# Editing an antibody Fv against a Streptomyces family I36 peptidase inhibitor

Target sequence: MHRRTTALALALAAASLSAAPASAEAAPTRERGAGDVCFYTQPGYTGASWCYRPPGYADVPAPLHDNAASFESNADVTVYAIDWVRPGQCLYRTIWTGDRSTNWEWRNKLDAVQSVRPTDCQAG

Starting antibody Fv: VH: QVQLVQSGAEVKKPGASVKVSCKAFGYTFTDYHIHWVRQAPGQGLEWVGWINPYSGKTNYAQKFQGRVTMTRDTSISTAYMELSRLRSDDTAVYYCARLDTDKEYLDIWGQGTMVTVSS VL: DIQMTQSPSSVSASVGDRVTIACRASESISIELNWYQQRPGKAPQLLIYAASRLQSGVPSRFSGSGSGTDFTLTINSLQPEDFATYYCQQYYTDRFTFGGGTKLEIK

Structure prediction before any mutation:
């Protein structure tokens, strides 16, 4: 099942996204522990941004959903970008520790991110 | 004109060390991992390891753990691979290569550096 | 680490022939496999990524297929410039491994 509309189903959880960003962005814990993978709406790490902090699963919120033109990983763990293509079909793209892309091929596919390889998806 | 330019050939005696350089041109050096791959004469490709030029973090093939050190100098966009305690079976061409982080393949390769270890 | 086994180690063929090269992974790697071509005295060059996707500028006579553990590279209608050594390489983990190579020689 596609989770692109999880922002709707997670409107209640969207409060957690809007409540968490301020504290997550300021933390030295971010720089010490598993760091963030940050996504940007424009090439070259510019525009609106959203950062994922592993571990776990996270749906990508607007405005980054299907709209991440660049990313940079400062995470200490591998992160997997997920494209929920349609019910019963998903793709993933691996983001290794320290990977960066100034003009990401997957810009129109990013639906979710997690720190565990999604064994039910195909690499794509 | 994205390219990687490596230092020249080296001749070493067993027990010595060698340090090969790899200078990047035409792209932002810190945006891409650099991998090192070697090839003994008449043999296949053998992965040595990678360095993340942004953080300096490295990952080495088990075979080379304890003998290889990869470093970089971001001010001159240059990666280095040092191999110590050389022996004759380290004779090889050593390549550096850039990892394309979108598609995860080695898209730009240096010209190779021949390292000869002779007794 | 994941071992990659290529076969055959060498093959003799003529211009115009069709050649198939096999690569087997010691465990499933999904489609996370690349193919490189290396001409004598030159650095390797990418041909195919993600098992079957041709790199820009690679002639359509090259194709790749497979998933899981078994992969093939096919060259239709060999040209003189195709006589080279071919390597598969897995990127399922960030500890890359290459196959042993397949040398394609002119008959």
């Amino acid at each position: 099942m596609h989770r692109r509309t999880t922002a709707l189903a997670l409107a209640l959880a969207a409060a957690s996204l809007s409540a968490a960003p301020a504290s997550a962005e300021a933390a030295p814990t971010r720089e010490r522990g598993a760091g963030d993978v940050c996504f940007y709406t424009q090439p070259g790490y510019t525009g609106a941004s959203w950062c994922y902090r592993p571990p776990g699963y996270a749906d990508v919120p607007a405005p980054l959903h299907d709209n991440a033109a660049s990313f940079e990983s400062n995470a200490d763990v591998t992160v997997y970008a997920i494209d929920w293509v349609r019910p019963g079909q998903c793709l993933y793209r691996t983001i290794w520790t320290g990977d960066r892309s100034t003009n990401w091929e997957w810009r129109n596919k990013l639906d979710a991110v997690q720190s565990v390889r999604p064994t039910d998806c195909q690499a794509g | 004109q994205v390219q990687l330019v490596q230092s020249g050939a080296e001749v070493k005696k067993p027990g010595a060390s060698v340090k090969v350089s790899c200078k990047a041109f035409g792209y932002t050096f810190t945006d891409y991992h650099i991998h090192w791959v070697r090839q003994a004469p008449g043999q296949g490709l053998e992965w040595v390891g990678w360095i993340n030029p942004y953080s300096g973090k490295t990952n080495y093939a088990q075979k080379f753990q304890g003998r290889v050190t990869m470093t970089r100098d971001t001010s001159i966009s240059t990666a280095y691979m040092e191999l110590s305690r050389l022996r004759s079976d380290d004779t090889a061409v050593y390549y550096c290569a850039r990892l394309d982080t979108d598609k995860e393949y080695l898209d730009i390769w240096g010209q190779g550096t021949m390292v000869t270890v002779s007794s | 680490d994941i071992q990659m086994t290529q076969s055959p180690s060498s093959v003799s063929a003529s211009v115009g022939d069709r050649v198939t090269i096999a690569c087997r992974a010691s465990e499933s790697i999904s489609i996370e496999l690349n193919w490189y071509q290396q001409r004598p005295g030159k650095a390797p060059q990418l041909l195919i990524y993600a098992a079957s996707r041709l790199q820009s500028g690679v002639p359509s006579r090259f194709s790749g297929s497979g998933s899981g553990t078994d992969f093939t590279l096919t060259i239709n209608s060999l040209q003189p410039e195709d006589f080279a050594t071919y390597y598969c390489q897995q990127y399922y983990t960030d500890r890359f491994t290459f196959g042993g190579g397949t040398k394609l020689e002119i008959k």

The site on this Streptomyces peptidase inhibitor family I36 protein combined strands and loops. Target W96 offered an aromatic surface amid the charged target residues R93, D99, R100, E105 and R117. The heavy chain mainly met the target's stretch from R93 to E105, while the light chain reached target Y92, W96, R117 and A123.

Antibody residues are labelled heavy or light, and numbering runs sequentially along each chain. Every structure and outcome here reflects a model's prediction of the interface, not a laboratory measurement. Each candidate was made from and compared with the baseline, the best design up to that point.

## The heavy loops around target D99 and R100

The first candidate combined heavy T101N and D102Y in CDR-H3. The threonine had rested against target D99 and hydrogen-bonded to the R100 backbone, while the aspartate had bonded to target R93, S101, W104 and E105. The result was a large predicted loss. The antibody could not be placed reliably, so disruption of this polar network is only a plausible explanation.

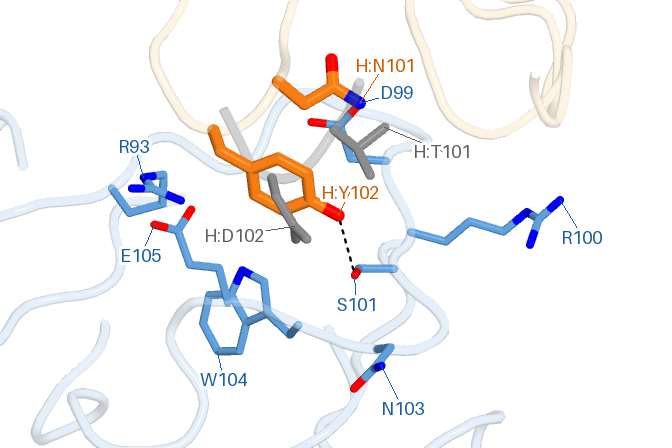
Heavy T101N and D102Y near target R100, S101 and W104, with old side chains gray, new ones orange and target residues blue. Throughout, dashed lines are the polar contacts of just the one model drawn; the description keeps to bonds found in a majority of the models.

Next came heavy H33K and Y54F. The histidine had only grazed target T97, G98 and D99, and the tyrosine had lain against target R100. This candidate ranked far higher and became the baseline. Heavy K33 formed a salt bridge with target D99, bonded to the T97 backbone and touched G98. Heavy F54 kept the contact with target R100, against which heavy T101 now also packed. The new charge pair probably helped, although the two edits were not separated.

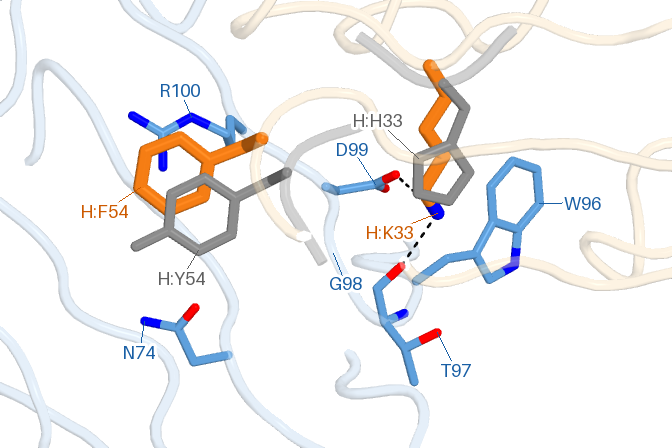
Heavy H33K and Y54F with target T97, G98, D99 and R100.

## Target R100, R117 and the surface around S101

Heavy F54N was paired with light E32S. The phenylalanine had leaned on target R100; the glutamate had bridged to target R117, bonded to target Y92 and touched A123. The pair was strongly disfavored by the calculation. Both smaller residues made only glancing contact, and light R53 sat near the like-charged target R93. Lost packing, the lost salt bridge or both could account for the drop.

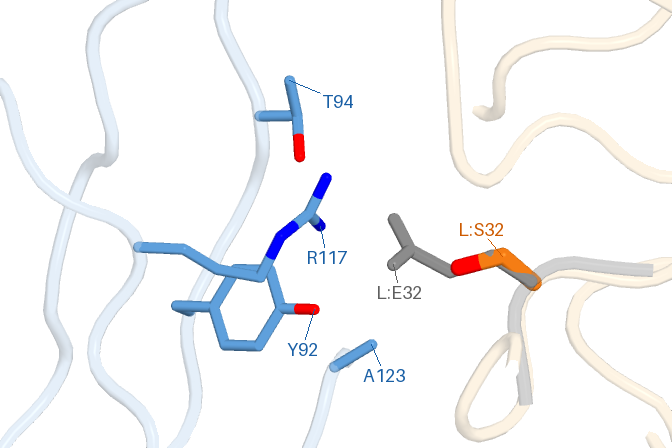
Light E32S with target Y92, R117 and A123.

Heavy T101R and D102H replaced the threonine lying along target D99 and R100 and the aspartate engaging target R93, S101, W104 and E105. This was a far poorer predicted binder, with no trustworthy pose. As with asparagine and tyrosine, larger side chains may have fitted badly where the loop ran close to the target.

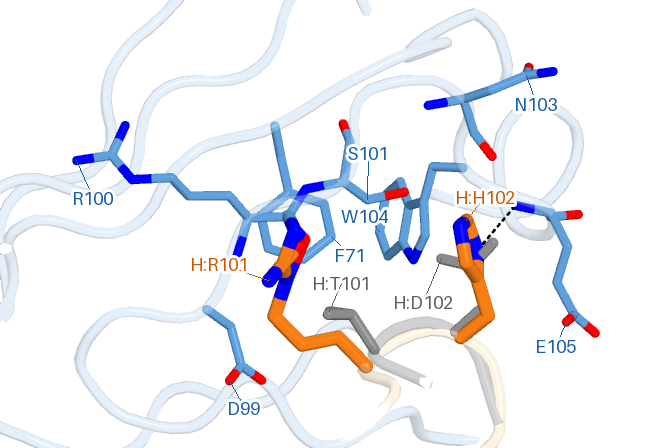
Heavy T101R and D102H with target D99, R100, S101 and W104.

Heavy D31N and D102G removed two carboxylates. The first had bonded to target Y45 and bridged to R100; the second had bonded to target S101 and rested against W104 and E105. The candidate ranked lower. Heavy N31 kept the bond to target Y45 without the salt bridge, while heavy G102 retained only its backbone bond to target R93. Glycine probably left too little to hold that surface.

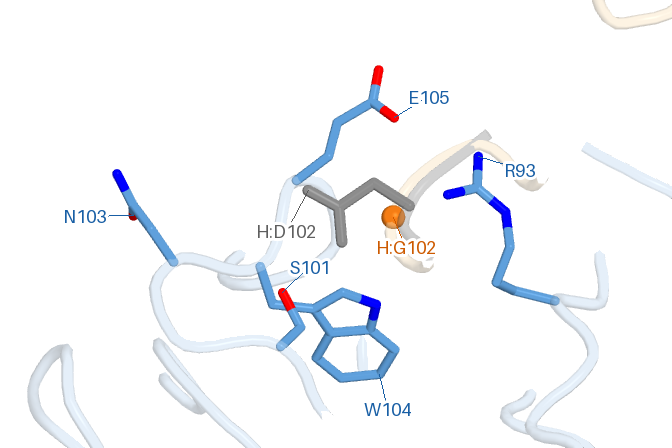
Heavy D102G with target R93, S101, W104 and E105.

## Target W96 and its surroundings

Heavy K33F exchanged the lysine that had engaged target T97, G98 and D99. It was predicted to be strongly deleterious. The ring lay against target G98 and D99 but could supply neither the salt bridge nor the backbone hydrogen bond, and other contacts with target R100 and W96 disappeared. This suggested that the position needed charge and a hydrogen-bond donor more than bulk.

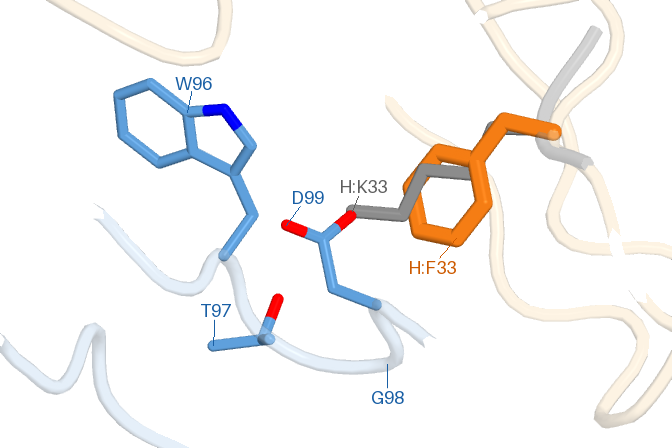
Heavy K33F with target T97, G98 and D99.

Light Y91I replaced a ring that had packed against target W96. The edit was predicted to be neutral and was not kept. Isoleucine scarcely reached the tryptophan, so this particular contact apparently contributed little.

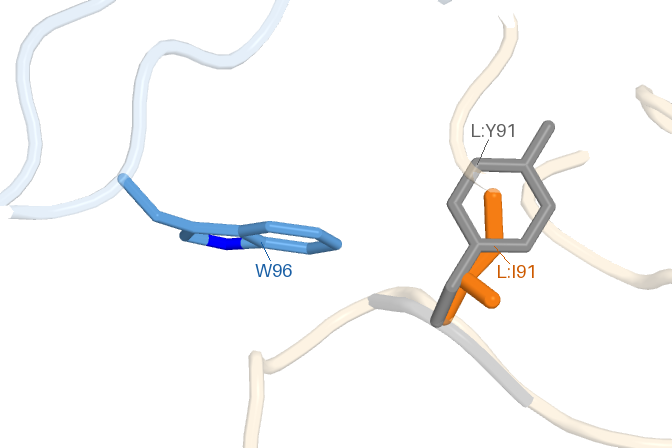
Light Y91I beside target W96.

Light Y92R and D94I altered CDR-L3, where the tyrosine had bonded to and packed against target R117 and the aspartate had touched target W96. A large predicted loss followed. Light R92 bonded to target Y92 but brought its positive charge close to target R117. Light I94 still met target W96, whereas heavy L99 and E104 no longer did. Repulsion and disturbed packing were both possible causes.

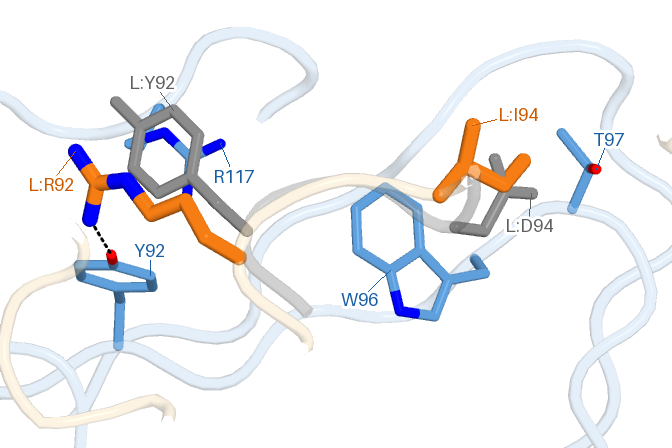
Light Y92R and D94I with target Y92, W96 and R117.

## Target Y45 and the two ends of the site

Heavy D31N was then tried alone, changing the partner of target Y45 and R100. It ranked about level, and the baseline stood. Asparagine preserved the hydrogen bond to target Y45, so the salt bridge seemed dispensable. This also pointed to heavy D102G as the source of the earlier paired loss.

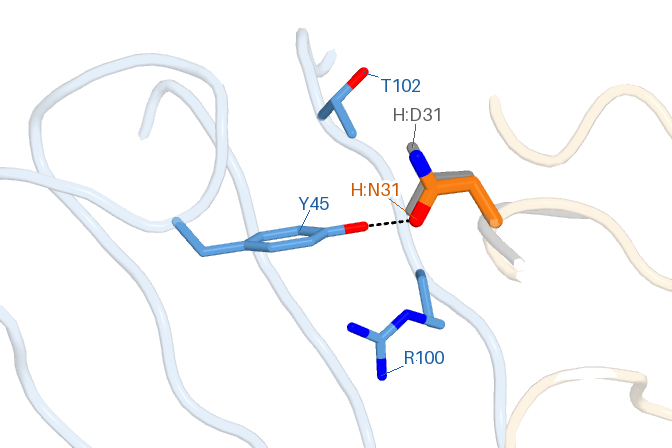
Heavy D31N with target Y45, R100 and T102.

Heavy D31F put a ring in place of the same aspartate, with its links to target Y45 and R100. The candidate ranked far lower. Phenylalanine rested against target Y45 and T102 without hydrogen bonding, and heavy L99 lost touch with target W96. Since asparagine had been tolerated, bulk or the missing hydrogen bond was a likelier cause than lost charge.

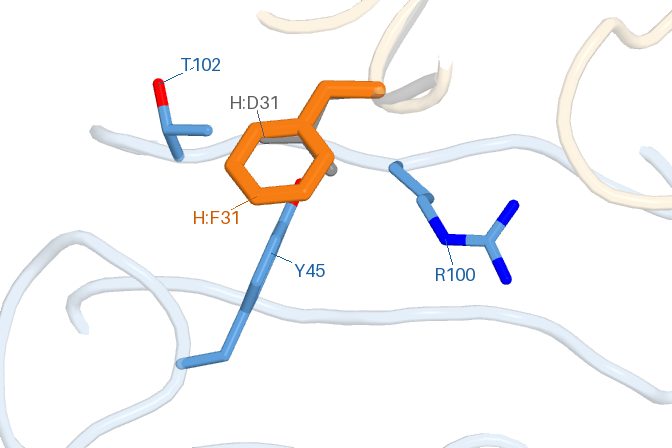
Heavy D31F with target Y45, R100 and T102, the old binder overlaid on the new pose.

Heavy D31G came with light Y92R, changing the partner of target Y45 and R100 and a partner of target R117. The combination was heavily disfavored by the calculation. Glycine gave up the polar contacts, and arginine again sat beside target R117. Both candidates carrying light Y92R had fared badly, consistent with repulsion, but neither isolated it.

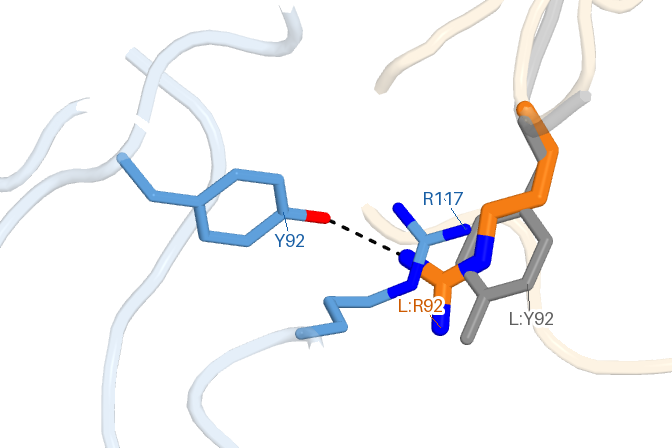
Light Y92R with target Y92 and R117.

## The edges near target A123, R100 and G98

Light S30L and E32T changed a serine that had skimmed target Y92 and A123 and the glutamate that had held target Y92, R117 and A123. The outcome was a much poorer predicted binder, whose pose was too uncertain to interpret. Both candidates that shortened light E32 had now lost ground, hinting that its reach and charge mattered, though each carried a second edit.

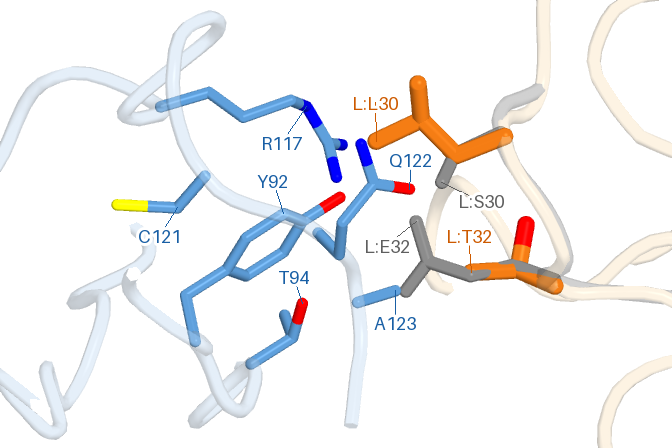
Light S30L and E32T with target Y92, R117 and A123.

Heavy T30V replaced a threonine at the fringe of target R100. The ranking was essentially unchanged, and the edit was dropped. Valine stayed equally peripheral, so there was probably little to gain or lose.

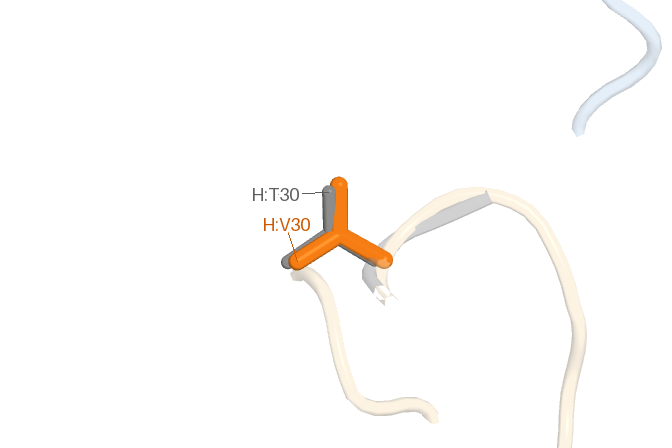
Heavy T30V, with no target residue near enough to draw.

Heavy L99Y was combined with light S30D. The leucine had packed against target W96, and the serine had only brushed target Y92 and A123. This gave a predicted gain, and both edits entered the baseline. Heavy Y99 stayed against target W96, while light D30 touched target A123 and bonded to its backbone. Heavy E104 traded target W96 for a salt bridge with target R93, and heavy T101 reached target F71. The benefit could have come from either edit, directly or through these shifts.

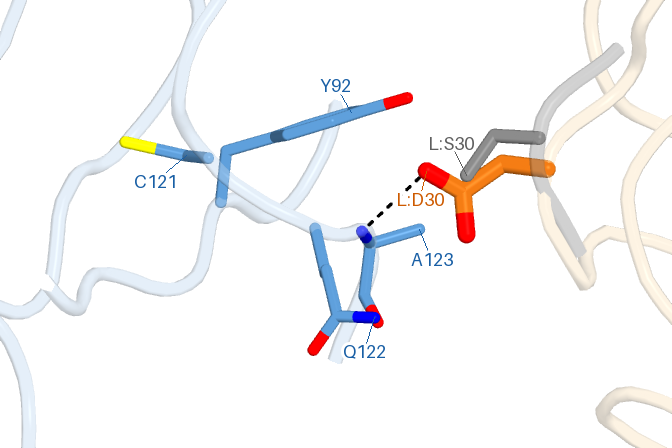
Light S30D with target Y92, Q122 and A123.

Heavy N52S shortened a CDR-H2 residue that had hardly met target G98. It was predicted to be beneficial and was carried forward. Serine settled against target G98 and bonded to its backbone. Heavy T30 gained a bond to target R100, and heavy K33 and F54 added packing against target D99 and E72, respectively. The smaller side chain probably allowed a closer fit.

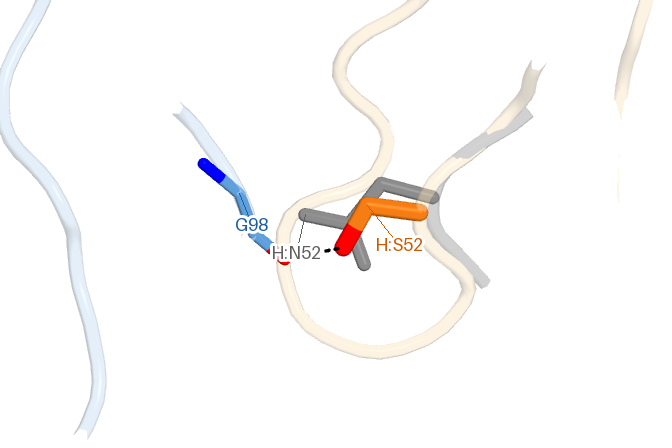
Heavy N52S beside target G98.

## Polar contacts with target Y45 and R117

Heavy D31N was joined by light Y92F. The aspartate had contacted target Y45, R100 and T102, and the tyrosine had held target R117 through both backbone and side chain. The pair was predicted to be neutral and was not adopted. Heavy N31 hydrogen-bonded to target Y45 and R100, while light F92 kept the packing and backbone bond with target R117. The tyrosine hydroxyl therefore appeared unnecessary.

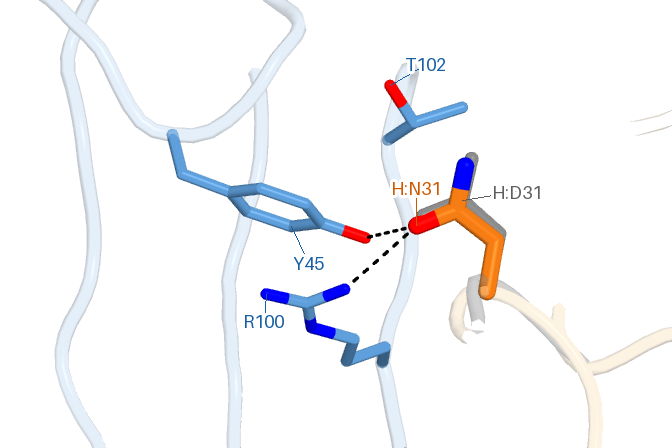
Heavy D31N with target Y45, R100 and T102.

## The whole interface

The best design carried heavy H33K, N52S, Y54F and L99Y together with light S30D. It ranked far higher than the start, and its interface was predicted with confidence.

Final sequence: VH: QVQLVQSGAEVKKPGASVKVSCKAFGYTFTDYKIHWVRQAPGQGLEWVGWISPFSGKTNYAQKFQGRVTMTRDTSISTAYMELSRLRSDDTAVYYCARYDTDKEYLDIWGQGTMVTVSS VL: DIQMTQSPSSVSASVGDRVTIACRASESIDIELNWYQQRPGKAPQLLIYAASRLQSGVPSRFSGSGSGTDFTLTINSLQPEDFATYYCQQYYTDRFTFGGGTKLEIK

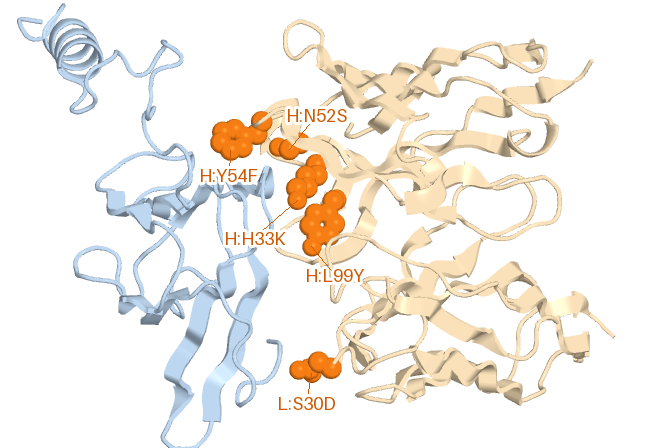
The final complex, with the target pale blue, the binder pale orange and side chains that differ from the start as orange spheres.

The predictions favored polar groups matched to the target's charges and exposed backbone. The clearest evidence supported lysine at heavy 33 facing target D99, a small serine at heavy 52 against target G98, aspartate at heavy 102 near target S101, and aspartate or asparagine at heavy 31 to bond with target Y45.

Paired edits gave less certain support to threonine at heavy 101, acidic residues at light 30 and 32 facing target A123 and R117, and aromatic rings at heavy 54, heavy 99 and light 92 against target R100, W96 and R117, respectively. Heavy 30 and light 91 each tolerated the one edit tried.

The calculation disfavored phenylalanine at heavy 31 or 33 and glycine at heavy 102. It also disfavored candidates that enlarged heavy 101 and 102 together, shortened light E32, or placed an arginine beside target R117.